Researcher: An arginine stands out on one of the target's helices, a long, positively charged side chain beside a patch of hydrophobic residues. The target is an archaeal DUF1699 domain-containing protein, and the design is an 82-residue minibinder.

Target sequence: MKVFKAKRKEDMIAHIREGFTDAEVYITLRPCIDIVVELLENGPNLATIYCPPSLYKLTSDRVRHALEKVGISLEPMGGGAGRPRVYSENDVVEIRKLQKLGHSITRISKELGIPRRTIYYLLRDEDLGTRQP

Starting binder: MSERKKELAKKMKKVYKFIQKALDFIEKGEGIEKILKETEELLKELEEIMKELENTDPREFRIFKFAYTILKDLYEEMKKLQ

A model of the two together, with the target as the first chain:
Amino acid sequence: MKVFKAKRKEDMIAHIREGFTDAEVYITLRPCIDIVVELLENGPNLATIYCPPSLYKLTSDRVRHALEKVGISLEPMGGGAGRPRVYSENDVVEIRKLQKLGHSITRISKELGIPRRTIYYLLRDEDLGTRQP
Amino acid sequence: MSERKKELAKKMKKVYKFIQKALDFIEKGEGIEKILKETEELLKELEEIMKELENTDPREFRIFKFAYTILKDLYEEMKKLQ
């Protein structure tokens, strides 16, 4: 199993670009689009991505769906990584729950008392990893 | 690296930047009609690239299929906003 530990996305990507042959990897950042693309480009045998349970829970449904379509498993492993919070992990989980129930962002904003712009920002961060620790 | 592989790498970089652009439009709510048309055109292009790669380069196929799935999901979400 190959382990990629980094505090910054760009540092993790630089290590991934060195190339690896492992079927299993562990990453210490949330699986976001560009991290996954780099793993696929530089790991020809990649089958499973592991990450901390807290980051696993925060991985976007779009990334999960795309990983499933290309036959890559995403699994939680180890203890959760601490991350600085502007909003709690519970807020993001509640937003995702209401999205799965078909609620609009406007309705989610009213139900949770979170501004629409903040909801969009939190969901964009999950896909792109712009605020990872 | 073949000229085709260099072309595909450039295309993937453009797709990633376009996904960032589409996410920005969802956040701001501006210009949705133009971004929808551009997204539809890009999806059709990716489908042709994937048909080419499916039996010729399975590694590149997986990379493009990952990006395609992301973009397709975004497209369907943007359609619901309009």

Modeller: That residue is the target's Arg62, and the patch includes its Ile33, Val36, Val37 and Leu40. The binder lays helix 3 across this surface, with helix 1 alongside. Every structure and binding outcome here comes from computation, with no experimental measurement behind it.

Researcher: The starting design is the current lead, and the first round is L23V. The binder's Leu23, in helix 1, rests against the target's Asp127 and Leu128. Is binding predicted to be better with valine?

Modeller: No, worse. Val23 loses both partners and only grazes the target's Arg62. The shorter side chain probably cannot reach the surface that leucine covers.

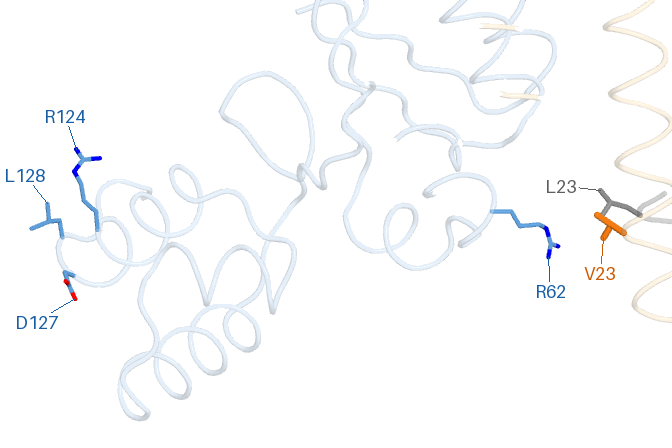
L23V near the target's Arg62, Asp127 and Leu128, with the old side chain in gray, the new one in orange and target residues in blue. The close-ups each come from a single predicted structure, whose polar contacts are dashed; the text follows the consensus of the predictions, so the two can differ.

Researcher: The binder's Phe66, in helix 3, sits among the target's Ile33, Val36, Val37, Leu40, Ala66 and Leu67. Is the F66L variant expected to be worse than the current lead?

Modeller: Yes, far worse. Leu66 keeps most of those neighbours and adds the target's Val70, but it loses Ile33, and the binder's Ile70 comes off the target's Arg62. Leucine is hydrophobic too, so I infer that this pocket needs the size and flat shape of the ring.

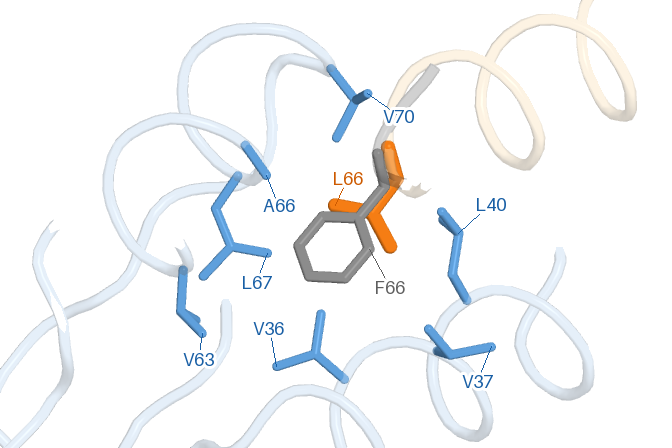
F66L amid the target's Val36, Val37, Leu40, Ala66, Leu67 and Val70.

Researcher: A turn earlier, the binder's Ile63 lies against the target's Leu40 and Glu41. Is I63L a stronger binder in the model?

Modeller: No, it is predicted to bind about as well. Leu63 keeps Glu41 and trades Leu40 for the target's Val37. One aliphatic side chain seems to substitute for another of the same size, and the lead keeps isoleucine.

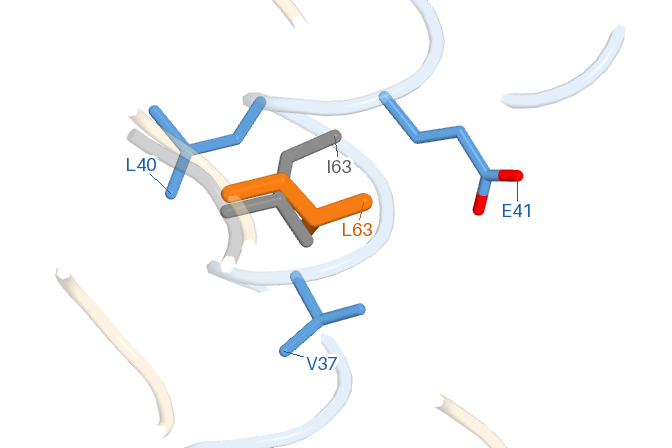
I63L beside the target's Val37, Leu40 and Glu41.

Researcher: In helix 3, the binder's Asp73 and Leu74 both touch the target's Arg62, and Asp73 hydrogen-bonds to its His65. Give me a call on D73E with L74K: keep, cut or indifferent?

Modeller: Cut; predicted binding worsens sharply. Glu73 preserves the aspartate's contacts, while Lys74 still touches Arg62 but brings a positive charge close to it. The binder's Glu60 also ends up near the target's Glu41, another pairing of like charges. Repulsion is a plausible cause, though the two mutations cannot be judged separately.

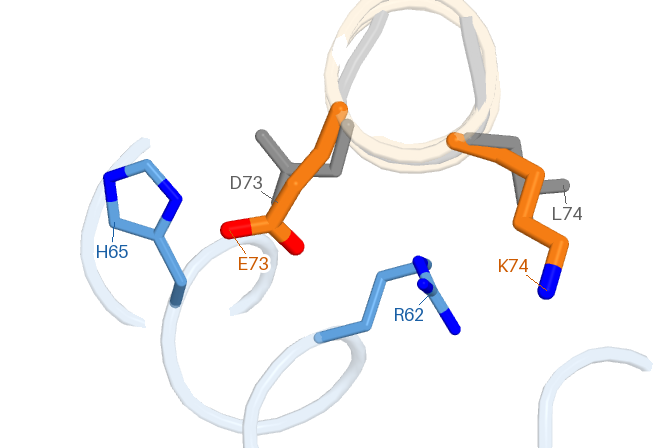
D73E and L74K with the target's Arg62 and His65.

Researcher: The binder has an Arg62 of its own, in helix 3, which hydrogen-bonds to the backbone of the target's Leu46 and leans on its Val70. Up, down or flat: predicted binding after R62Y?

Modeller: Down. Tyr62 holds on to Val70 but loses the hydrogen bond. It also replaces a flexible, positive side chain with a rigid, neutral ring, which may suit this edge of the site less well. The lost bond need not be the explanation.

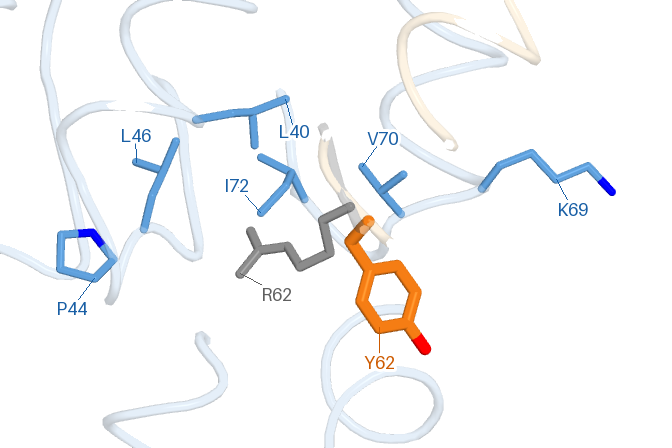
R62Y near the target's Pro44, Leu46 and Val70.

Researcher: The binder's Glu77, late in helix 3, forms a salt bridge with the target's Arg62. Predict the direction in which E77V shifts affinity.

Modeller: Downward; affinity likely drops. Val77 hardly reaches the arginine. The binder's Asp73 takes over the salt bridge but gives up its hydrogen bond to the target's His65. This suggests that Glu77 both satisfies the arginine's charge and leaves Asp73 free for the histidine.

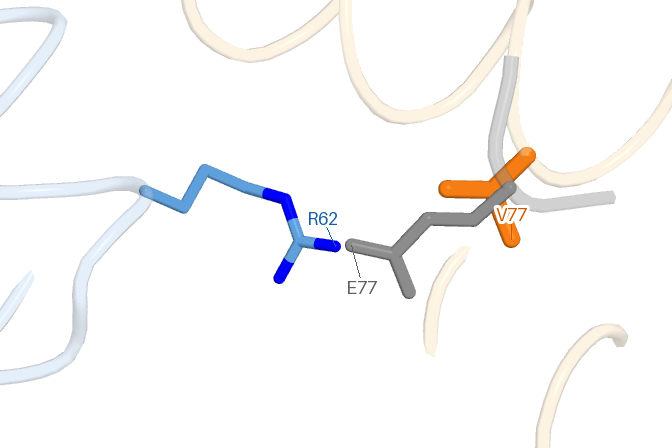
E77V next to the target's Arg62.

Researcher: This round combines A9L and R62K. The binder's Ala9, in helix 1, has no stable contact with the target, and its Arg62 still meets the target's Leu46 backbone and Val70. Does the model have this variant binding better?

Modeller: Yes, better, and with both mutations it becomes the current lead. Leu9 just brushes the target's Glu41. Lys62 stays against Val70 without the backbone hydrogen bond, so a design can improve while losing that bond. Lysine retains the charge and flexibility that tyrosine lacks, and leucine might steady helix 1, but neither mutation can take the credit alone.

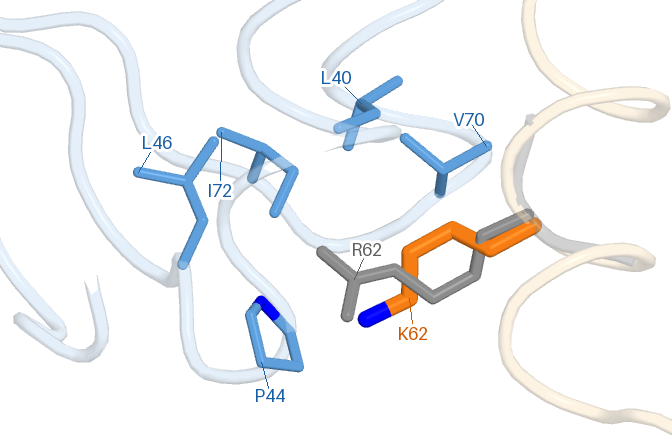
R62K near the target's Pro44, Leu46 and Val70.

Researcher: Back to the binder's Asp73, which touches the target's Arg62 and hydrogen-bonds to its His65. Is D73L predicted to be worse than the current lead?

Modeller: Yes, it is worse. Leu73 touches both residues but cannot form the hydrogen bond, and the binder's Ile70 loses the target's Arg62 and Val63. An acidic group is probably a better match than hydrocarbon for a spot flanked by arginine and histidine.

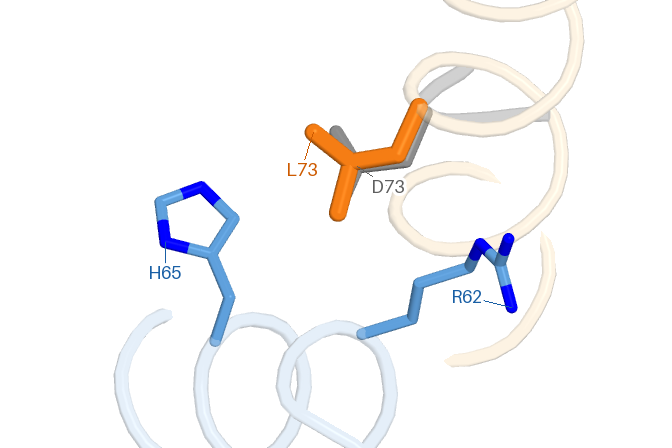
D73L alongside the target's Arg62 and His65.

Researcher: Next door, the binder's Leu74 lies against the target's Arg62. Is the L74P variant expected to be a stronger binder?

Modeller: No, it is predicted to be much weaker. Pro74 scarcely meets the arginine, and the binder's Asp73 no longer packs against it, although its Leu23 now does. Proline lacks the backbone NH needed for helical hydrogen bonding, so it likely distorts the stretch of helix 3 that faces Arg62.

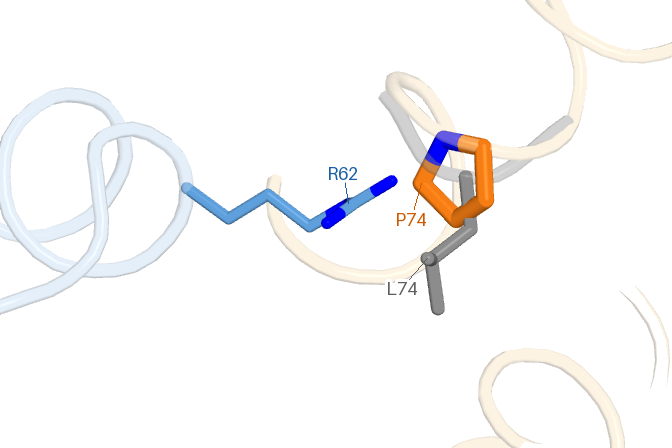
L74P beside the target's Arg62.

Researcher: In the current lead, the binder's Glu60, early in helix 3, sits close to the like-charged Glu41 of the target. Keep, cut or indifferent on E60M?

Modeller: Indifferent; computed binding is flat, so Glu60 stays. Met60 removes the like-charge pairing but finds no lasting partner, and the binder's Ile70 slips off the target's Val63. The repulsion may be mild to begin with, or its relief may be offset by the lost packing.

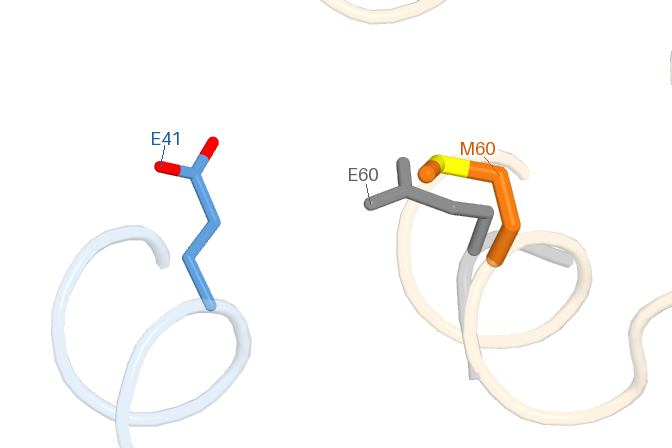
E60M with the target's Glu41.

Researcher: The binder's Tyr16, in helix 1, contacts the target's Ile33 and Asp34, with a hydrogen bond to the aspartate. Is predicted binding up, down or flat after Y16L?

Modeller: Up, and Leu16 joins the current lead. It gives up the tyrosine's contacts and settles on the target's Val37, while the binder's Phe66 gains the target's Val70. The smaller side chain may let the hydrophobic surfaces fit together more closely. An exposed hydrogen bond competes with water, so losing it can cost little.

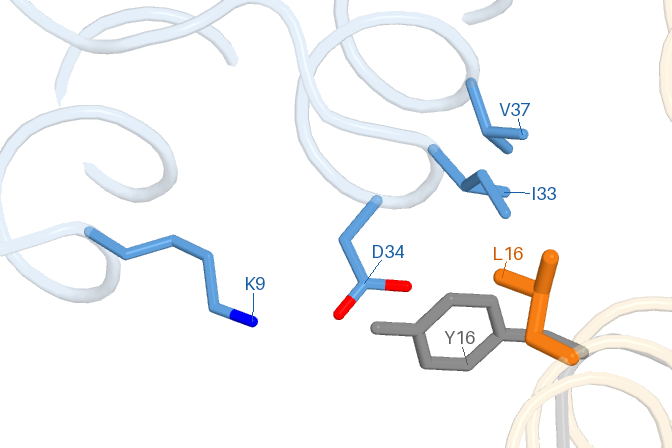
Y16L near the target's Ile33, Asp34 and Val37.

Researcher: The binder's Thr69, in helix 3, nestles against the target's His65, Ala66 and Lys69. Which way do you expect T69V to shift affinity?

Modeller: Downward; affinity likely drops. Val69 has the same neighbours, so the contacts do not explain it. Valine has nearly threonine's shape, with a methyl in place of the hydroxyl, which hints that some polarity is useful beside the histidine and lysine.

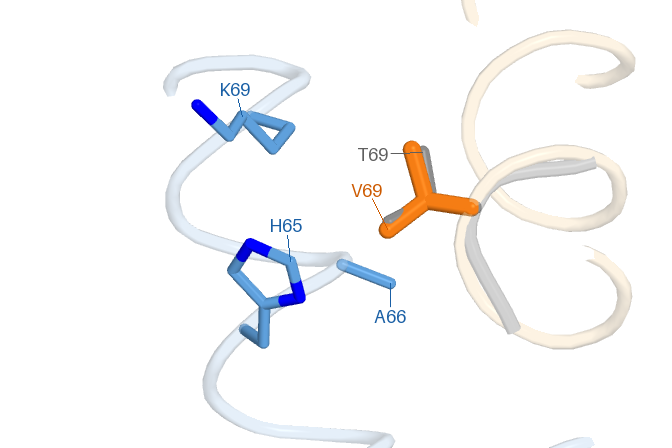
T69V against the target's His65, Ala66 and Lys69.

Researcher: Now T69V comes together with L74Y. In the lead, the binder's Thr69 has those same neighbours and its Leu74 rests on the target's Arg62. Is binding predicted to be better with the pair?

Modeller: No, worse. Val69 again keeps the threonine's partners, and Tyr74 lies against Arg62. Aromatic rings can interact well with arginine, but this one does not rescue the design. Since T69V is unfavorable by itself, the tyrosine's own effect remains unclear.

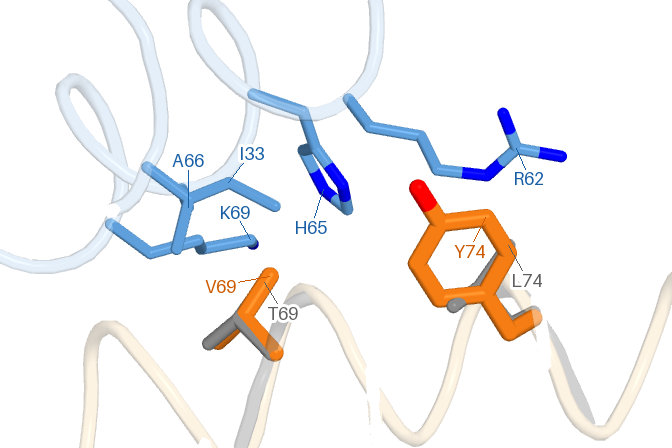
T69V and L74Y with the target's Arg62, His65, Ala66 and Lys69.

Researcher: The binder's Phe18, in helix 1, makes no steady contact with the target. Does the model make F18H a worse binder than the current lead?

Modeller: Yes, it is much worse. His18 makes no steady contact either, so the interface offers no direct explanation. Phe18 may help pack the binder's own helices, and a more polar ring could weaken the scaffold that positions the binding residues.

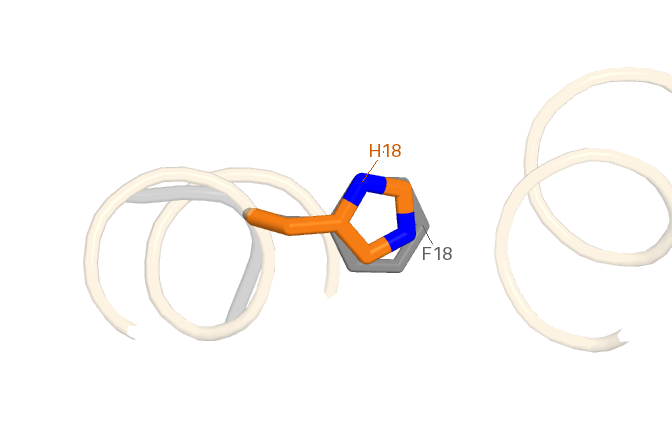
F18H, with no target residue close enough to be drawn.

Researcher: The binder's Ile63 still sits on the target's Leu40 and Glu41. Is I63Y predicted to be a stronger binder?

Modeller: No, it comes out far weaker. Tyr63 moves from Leu40 to the target's Val37 and keeps Glu41, and the binder's Phe66 loses the target's Val70. Leucine makes the same switch of partners without penalty, so the likelier problem is the ring's bulk disturbing the fit of nearby Phe66.

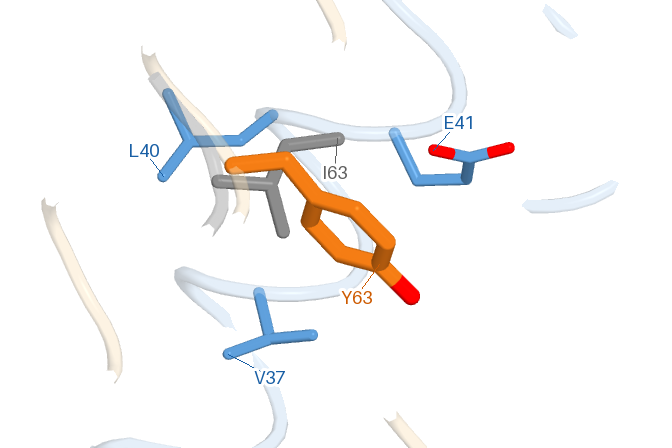
I63Y beside the target's Val37, Leu40 and Glu41.

Researcher: The binder's Phe25, in helix 1, has no lasting contact with the target. What is your call on F25S: keep, cut or indifferent?

Modeller: Keep; predicted binding improves, and Ser25 enters the current lead. Serine has no lasting contact either, so the cause is not visible at the interface. Replacing a large hydrophobic ring with a small polar group might let the binder's helices settle differently, but that is speculation.

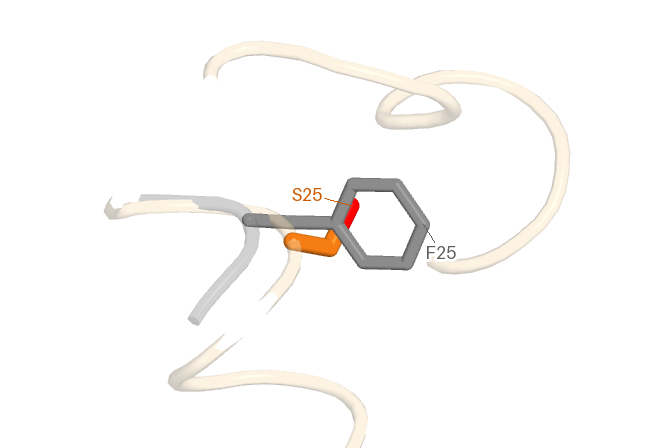
F25S, with no target residue near enough to be shown.

Researcher: The binder's Ile70, in helix 3, touches the target's Ile33, Arg62, Val63 and Ala66. Up, down or flat: modelled binding after I70V?

Modeller: Flat, so the lead retains isoleucine. The binder's Val70 keeps only Ile33, yet the prediction holds. Perhaps a branched hydrophobic group against Ile33 supplies most of what this position contributes.

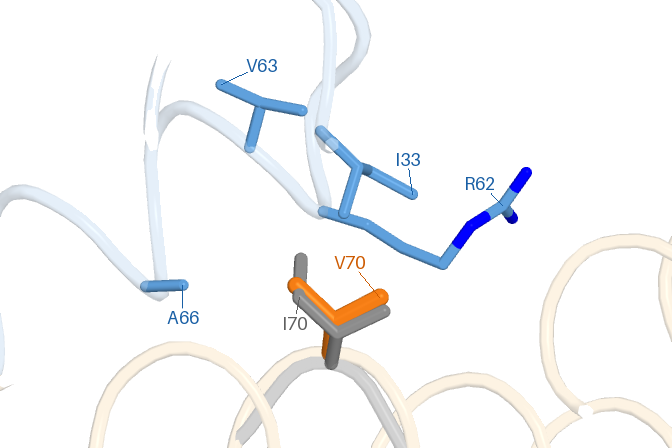
I70V among the target's Ile33, Arg62, Val63 and Ala66.

Researcher: In helix 1 of the current lead, Met12 rests on the target's Val37, and Gln20 has no stable contact. Predict the direction in which M12K with Q20F shifts affinity.

Modeller: Neither direction; affinity is likely unchanged, and neither mutation is carried forward. Lys12 leaves Val37 for a salt bridge with the target's Glu41, and Phe20 lies against its Asp34. Meanwhile the binder's Phe66 loses the target's Ile33. The gains and losses may cancel, though the individual effects are unknown.

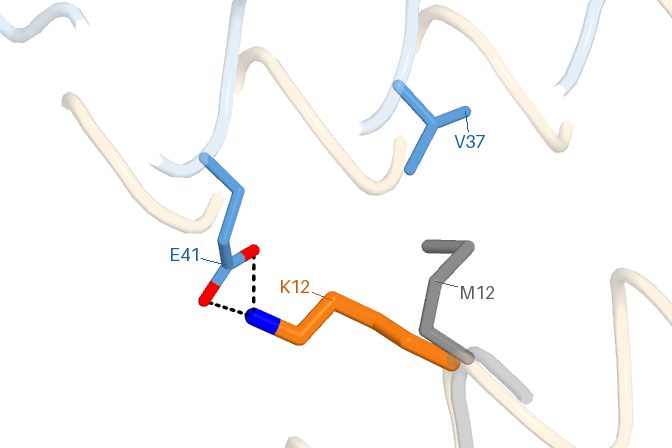
M12K with the target's Val37 and Glu41.

Researcher: Which design is best overall?

Modeller: The one carrying A9L, Y16L, F25S and R62K. It is predicted to bind far better than the start, and its modelled interface is confident.

Final binder: MSERKKELLKKMKKVLKFIQKALDSIEKGEGIEKILKETEELLKELEEIMKELENTDPREFKIFKFAYTILKDLYEEMKKLQ

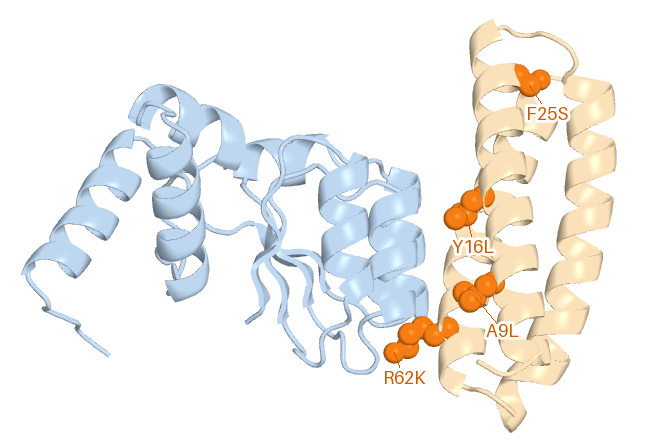
The whole final complex, with the target in pale blue, the binder in pale orange and the side chains that differ from the start as orange spheres.

Researcher: What does this target want from a binder?

Modeller: The predictions favor an interface carried by helix 3. The binder's Phe66 fills the hydrophobic pocket around the target's Val36, Val37 and Leu40, flanked by aliphatic side chains: isoleucine or leucine at 63, and isoleucine or valine at 70. From helix 1, Met12 and Leu16 cover the target's Val37.

Around that centre, they favor polar partners for polar residues. The binder's Thr69 and Asp73 meet the target's His65, and its Glu77 pairs with the target's Arg62, with Leu74 packed alongside. Lysine at binder position 62 is compatible with the best design. Away from the interface, they favor keeping Phe18 and having serine at 25.

They disfavor leucine in place of the ring at binder position 66, tyrosine at 62 or 63, valine at 23, proline at 74, and purely hydrophobic replacements at 69, 73 or 77. A positive charge beside the target's Arg62 is probably also best avoided.